# Designing a minibinder for ribulose-phosphate 3-epimerase

The target is ribulose-phosphate 3-epimerase from Eubacteriales.

Target sequence: MFLILPSLASSNLAALGEQAARVRSAGYLHLDIEDGNFSPGITFGPDTVKLLRDYTDAELDAHLMVTDPESYIEELRDYGVRSIAVHLESSRYPSRALNKICQAGMRPGLALNYKTPVAEAVPYADLAEYVLLLTNESDCAGIKFKPYSLDRVMELRRLAPAGCEIWVDGGVTPENLPLLAAAGADRAVMGRAVFSAADPAARIRELAALAAAAKEESHV

Starting binder: MSAKEKELNAMVEELAALVEKQPEEYKKYYKAIVVALRAFVKNGNYKTARDVLEYLIKKFRAQ

This is the structural model for those sequences.
């Protein structure tokens, strides 16, 4: 089964609780936490995550685009986050951050910016349950999909342990999703394609089916 | 079959042949991409199919 992780940051930021409720049946909610320093934008922080528990029982998945990711881990655990991705590029001590996530009882993920060669994940991949691979630059809406992103997914699949999942994020569209799935991705973070739909929950099911079909036909 | 669809199907067949020459560790993923590209051409998703086909064919011809 291929999972679509709805990105709440691509929804109506003035109504996050209502937006989270619209996709509750997907069972997952992706939370891009951006501090305006590591990432050019500011989205929302742990206080928002705490409040979202009133609107959804979905599994909460945090993506920390922040300059000090370790300072968020314990607070996010306390708010019921299940998985945290920390960026290689913002972590002075990536093994320490990943271990801290794991010891707090959450799934540790390693995030890589588009410019970062996937081979740089290798020293840490045994400490991560997944790698979150950005297939576009952070917060760069409107940048076209580059077929080179397929090579990045395939190379990461080759280099990473078999049990390490590959999640793709950044400019994932209905058009490129089946290609990314065929290249070996296991999950996709999708925002605008989901929240622009009149029925986002139905859109998530359609996209998941599209990706699953691409993997089954290609036996990957 | 339109001329555009015929051209793209020919590109898919060229890519499929080039993929058979690739190392085994990559071959199954490239074969998966070929299957997805066939579906793109059949469903009229010509621009995305062409962009990926041109990229991969150029890459493998340069080897």
């Amino acid at each position: 089964m291929f999972l679509i992780l709805p990105s709440l940051a691509s929804s109506n930021l003035a109504a996050l609780g209502e937006q989270a409720a619209r996709v509750r049946s997907a069972g997952y909610l992706h939370l891009d936490i951006e501090d305006g320093n590591f990432s050019p934008g500011i989205t929302f922080g742990p206080d928002t995550v705490k409040l979202l528990r009133d609107y959804t029982d979905a599994e909460l998945d945090a993506h920390l685009m922040v300059t000090d990711p370790e300072s968020y881990i314990e607070e996010l655990r306390d708010y019921g986050v299940r998985s945290i991705a920390v960026h290689l590029e913002s972590s002075r001590y990536p093994s320490r951050a990943l271990n801290k996530i794991c010891q707090a009882g959450m799934r540790p993920g390693l995030a890589l910016n588009y410019k970062t060669p996937v081979a740089e994940a290798v020293p840490y991949a045994d400490l991560a349950e997944y790698v979150l691979l950005l297939t576009n630059e952070s917060d760069c809406a409107g940048i076209k999909f580059k077929p080179y992103s397929l090579d990045r997914v395939m190379e990461l699949r080759r280099l990473a342990p078999a049990g390490c999942e590959i999640w793709v994020d950044g400019g994932v569209t209905p058009e490129n999703l089946p290609l990314l799935a065929a290249a070996g991705a296991d999950r996709a973070v999708m925002g605008r394609a989901v929240f622009s739909a009149a029925d986002p929950a139905a859109r998530i099911r359609e996209l998941a089916a599209l990706a699953a079909a691409a993997k089954e036909e290609s036996h990957v | 079959m339109s001329a555009k669809e015929k051209e793209l199907n020919a590109m898919v067949e060229e890519l499929a042949a080039l993929v058979e020459k690739q190392p085994e560790e990559y071959k199954k993923y490239y074969k998966a991409i070929v299957v997805a590209l066939r579906a793109f051409v059949k469903n009229g998703n010509y621009k995305t199919a062409r962009d990926v086909l041109e990229y991969l064919i150029k890459k493998f011809r340069a080897q």

Nothing here is measured: every structure and every effect on binding is a computed prediction.

## 1. I33L

I33, in the binder's second helix, rests against the target's L150 and M154. The I33L variant is predicted to bind about as readily as the starting design, which stays the template for further substitutions. Leucine keeps both contacts and also reaches L179 and A183. Either side chain seems to satisfy this hydrophobic patch.

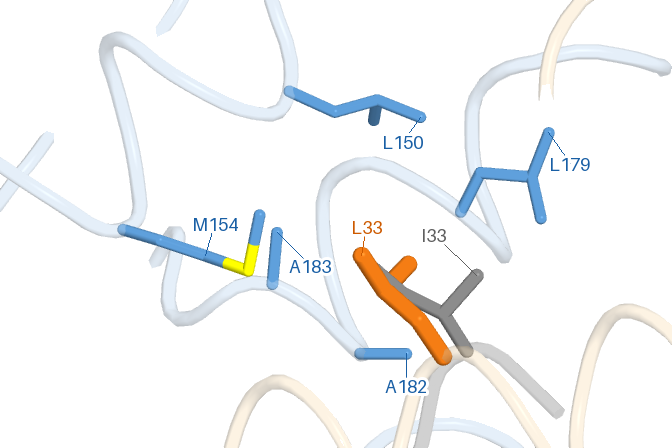
I33L beside target L150, M154, L179, A182 and A183, with the old side chain gray, the new one orange and target residues blue. Dashes in these pictures mark polar contacts in a single prediction; the text follows the consensus of the predictions, so the two can differ.

## 2. K59N

K59, in the binder's third helix, forms a salt bridge with target D151. The bottom line on K59N is essentially unaffected predicted binding, so the template stands. Asparagine only grazes D151, suggesting that the salt bridge is dispensable.

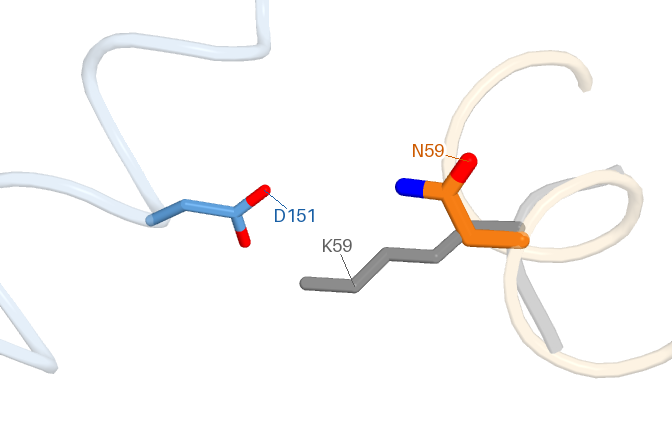
K59N near target D151.

## 3. L56F

Binder L56, also in the third helix, just brushes target D151. The predicted call on L56F is enhanced binding, and it becomes the template. Phenylalanine lies against the target's L150, D151 and M154. The larger ring probably covers hydrophobic surface that leucine cannot reach.

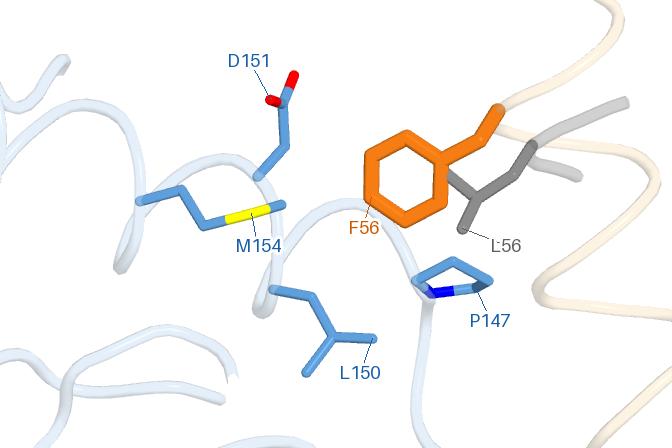
L56F with target P147, L150, D151 and M154.

## 4. A32L+Y55V

Binder A32 sits against target A182 and S218, while binder Y55 touches P147 and Y148 and hydrogen-bonds to D151. With A32L+Y55V introduced, predicted affinity falls sharply, and the pair is dropped. No reliable bound arrangement emerges. Leucine may crowd a tight spot, and valine cannot supply the hydrogen bond, but the two effects cannot be separated.

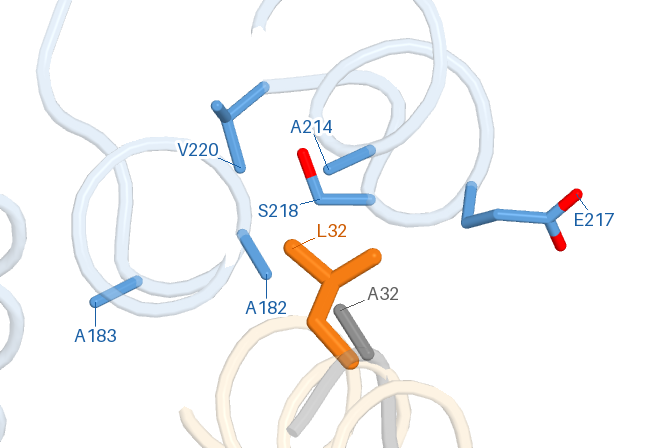
A32L, overlaid on the template's pose, with target A182, A183, A214, E217, S218 and V220.

## 5. Y55H

This candidate changes only binder Y55, the ring against target P147, Y148 and D151. In the Y55H variant, the modelled hold on the target is stronger, and the template takes on the histidine. It keeps the P147 contact and the D151 hydrogen bond while letting go of Y148. A smaller polar ring may make that bond with a more comfortable fit.

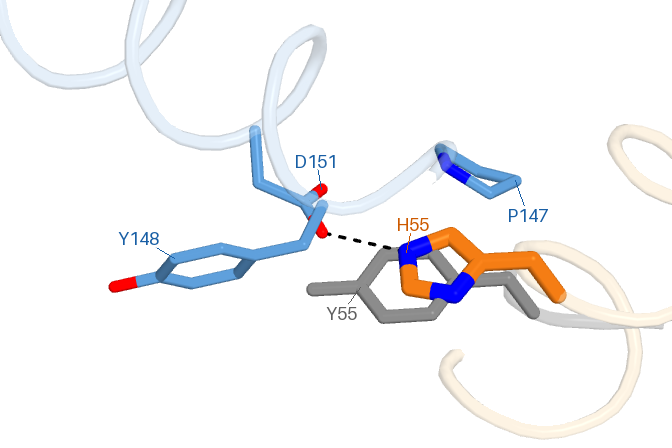
Y55H with target P147, Y148 and D151.

## 6. I33W

Binder I33 now lies against target M154, A182 and A183. The I33W variant is predicted to associate less readily than the template and is set aside. Tryptophan adds a contact with target L150 and a hydrogen bond to the backbone of L179, but binder E25 and Y26 lose interactions with target R158. Its bulk probably disturbs the seating of the helix.

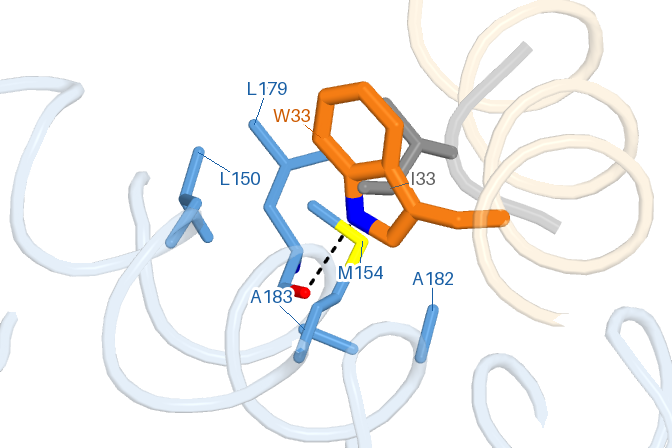
I33W with target L150, M154, L179, A182 and A183.

## 7. E25D+H55L

Binder E25 leans on target R158, and binder H55 touches P147 and hydrogen-bonds to D151. The verdict on E25D+H55L is much poorer predicted binding, so neither is kept. The shorter aspartate hardly reaches R158, and leucine retains only P147. Either weakened polar interaction could be responsible.

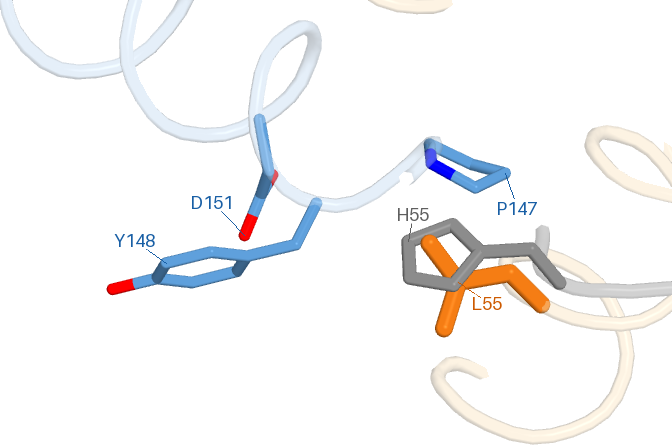
H55L with target P147, Y148 and D151.

## 8. L37A

L37, in the binder's second helix, only skims target L179 in this template. For L37A, the prediction is greatly reduced binding, and leucine stays. Alanine makes no lasting target contact, but so small a direct loss does not explain the result. Leucine may support the binder's own helix packing.

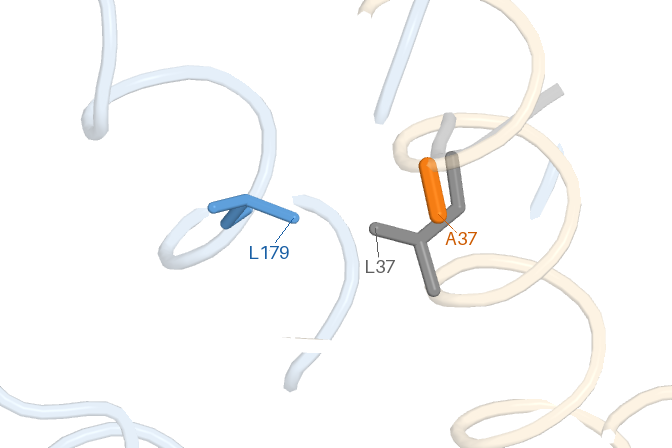
L37A near target L179.

## 9. F56Q

Binder F56 covers target L150, D151 and M154. With F56Q in place, computed affinity drops, and the template is unchanged. Glutamine hydrogen-bonds to D151 but leaves L150 and M154. Hydrophobic coverage appears to be worth more here than another polar bond.

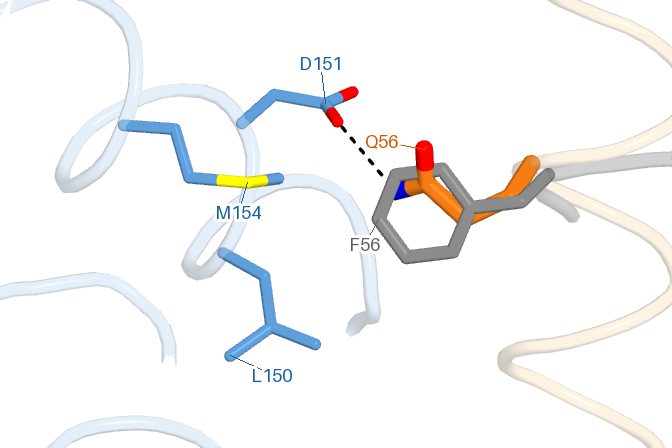
F56Q with target L150, D151 and M154.

## 10. E25K

Binder E25 is an acidic side chain resting on target R158. In the E25K variant, the predicted grip is weaker, so glutamate remains. Lysine finds no stable partner, the binder shifts, and its Y26 loses both M154 and R158 on the target. Repulsion between lysine and arginine is a plausible cause.

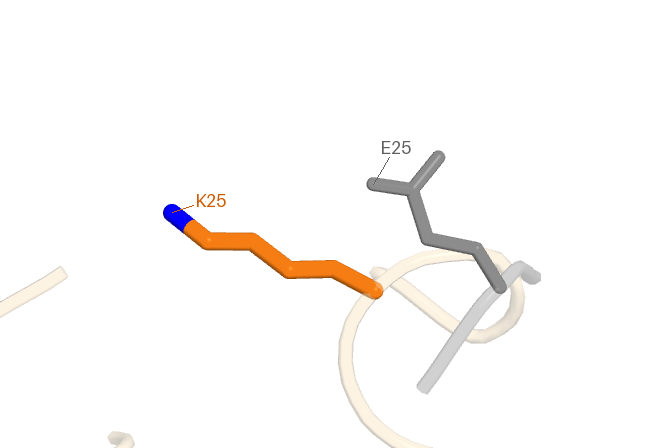
E25K, with the earlier binder overlaid on the new pose and no target residue near enough to draw.

## 11. I33F+F56Y

Binder I33 and F56 both touch target M154, with I33 also on A182 and A183, and F56 on L150 and D151. The I33F+F56Y variant is expected to bind less readily than the template and is not carried forward. Both rings keep those contacts, F33 adds L150, and Y56 hydrogen-bonds to D151. However, binder Y26, Y29 and A32 each lose a contact. Crowding would echo I33W, though neither substitution is isolated.

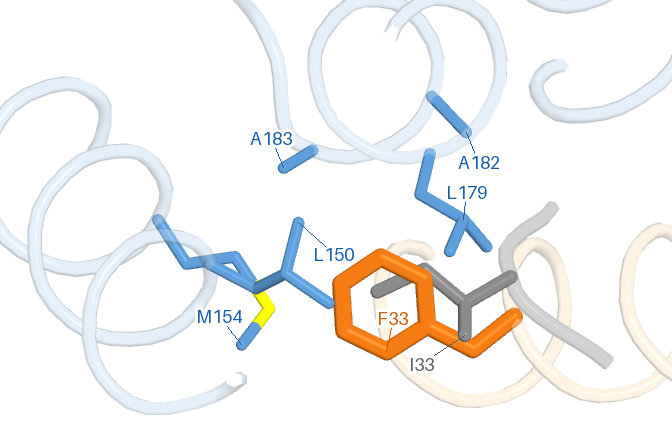
I33F with target L150, M154, L179, A182 and A183.

## 12. K28Q+Y29F

Binder K28 touches target S218, and its neighbor Y29 spans M154, R157, A183, G184 and S218. K28Q+Y29F comes out with far poorer predicted binding and is discarded. Glutamine has no persistent contact, and phenylalanine holds only M154 and R157. Tyrosine's hydroxyl may help seat the ring, but losing the lysine could matter too.

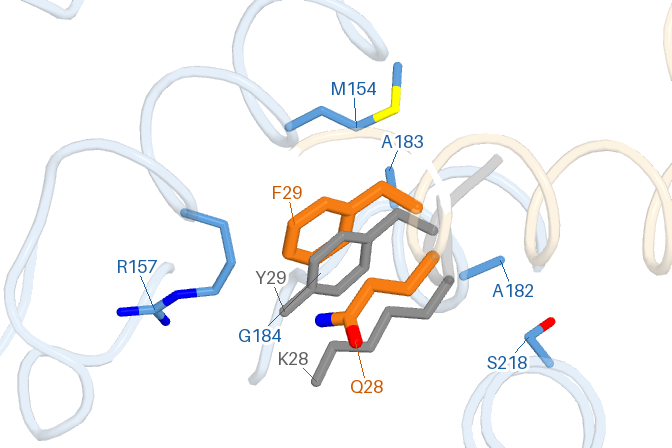
K28Q+Y29F with target M154, R157, A182, A183, G184 and S218.

## 13. Y29S+L37E

Here the broadly connected binder Y29 changes along with L37, which grazes target L179. The predicted call on Y29S+L37E is a large reduction in binding, leaving the template as it is. Serine keeps only target M154, and glutamate still scarcely meets L179. Removing the ring and putting a charge at a hydrophobic position could each be costly.

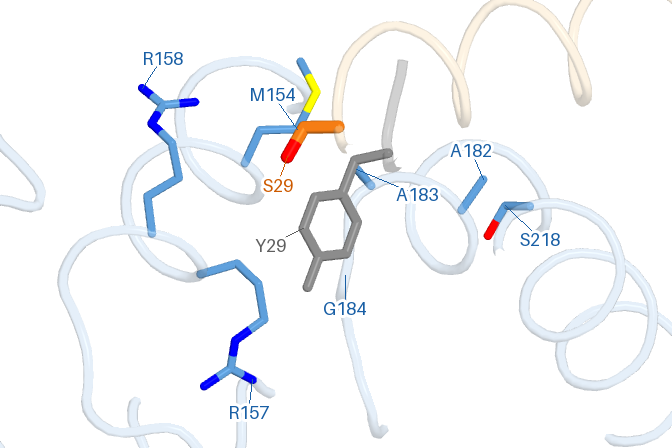
Y29S with target M154, R157, R158, A182, A183, G184 and S218.

## 14. N9L+F40L

N9, in the binder's first helix, has no regular target contact, while F40, in the second, lies on target E175, P178 and L179. With N9L+F40L introduced, predicted affinity rises substantially, and this becomes the template. L9 stays off the interface, and L40 keeps E175 and L179. Binder A36 now meets P178 and L179, and L37 settles onto L179. The smaller residue at 40 may let the helix sit closer, and L9 may stabilize the fold, but neither can be credited alone.

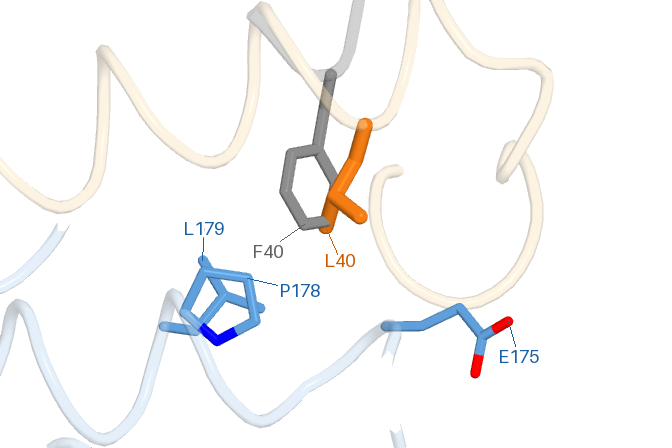
F40L with target E175, P178 and L179.

## 15. Y30E+L40R

Binder Y30 rests on target M154, and binder L40 on E175 and L179. In the Y30E+L40R variant, the modelled hold is far weaker, and both are rejected. The complex has no dependable pose, so new contacts cannot be read. Placing charges against hydrophobic M154 and L179 is a likely problem, though their shares are unknown.

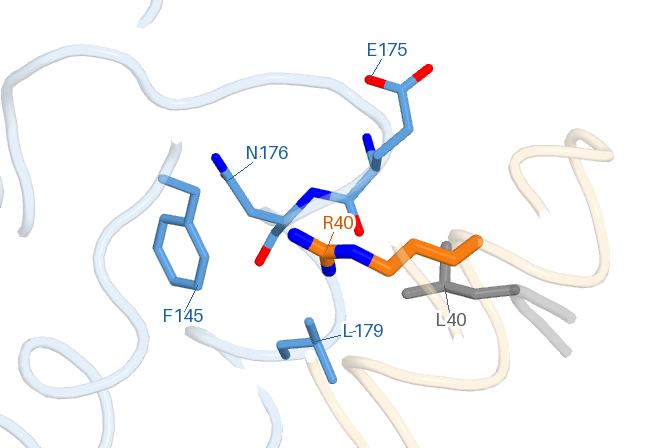
L40R, overlaid on the template's pose, with target F145, E175, N176 and L179.

## 16. Y29H

Binder Y29 still spans target M154, R157, A183, G184 and S218. The Y29H variant is predicted to associate about as readily as the template, so tyrosine is retained. Histidine touches only M154 and A183 from that set, but hydrogen-bonds to the backbone of A182 and A183. Those bonds may offset the lost packing.

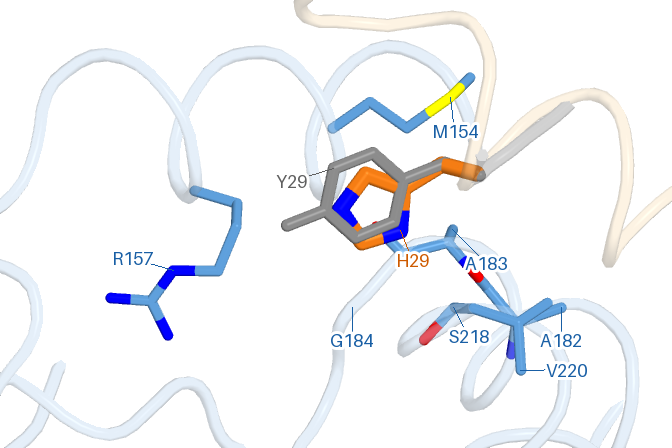
Y29H with target M154, R157, A182, A183, G184, S218 and V220.

## What this target wants

The best design is candidate 14, carrying N9L+F40L+Y55H+L56F. It is predicted to bind far better than the starting design, with a confidently modelled interface.

Final binder: MSAKEKELLAMVEELAALVEKQPEEYKKYYKAIVVALRALVKNGNYKTARDVLEHFIKKFRAQ

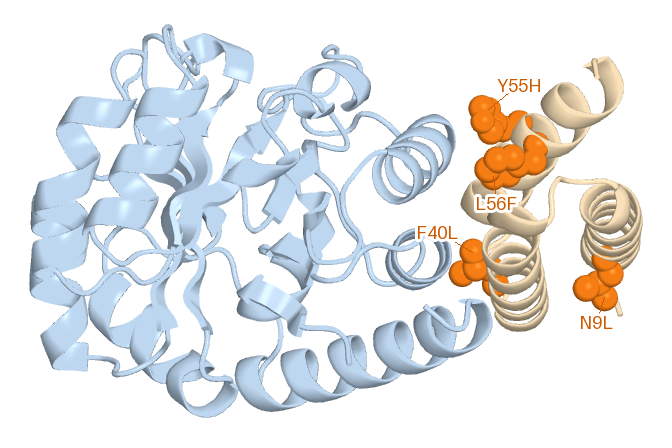
The final complex, with the target pale blue, the binder pale orange and side chains that differ from the start as orange spheres.

The predictions favor a well-fitted hydrophobic center, supplied by the binder's second and third helices, over target L150, M154, L179, A182 and A183. That means phenylalanine at binder position 56, a medium aliphatic residue at 33, and leucine at 37 despite its modest contact. Leucine at 40 is favored in company with leucine at 9.

Around that center, the predictions favor polar rings: histidine at binder position 55 to hydrogen-bond with target D151, and tyrosine or histidine at 29 beside target M154 and A183. Near target R158, binder Y26 supplies a hydrogen bond, and glutamate at 25 is preferred to lysine. The salt bridge from binder K59 looks optional.

On the binder, the predictions argue against tryptophan at 33, alanine at 37, glutamine at 56 and a positive charge at 25. Paired substitutions also cast doubt on bulk at 32, aliphatic residues at 55, and charges at 30, 37 or 40. Extra contacts from one side chain are no guarantee of better predicted binding, especially when its neighbors lose theirs.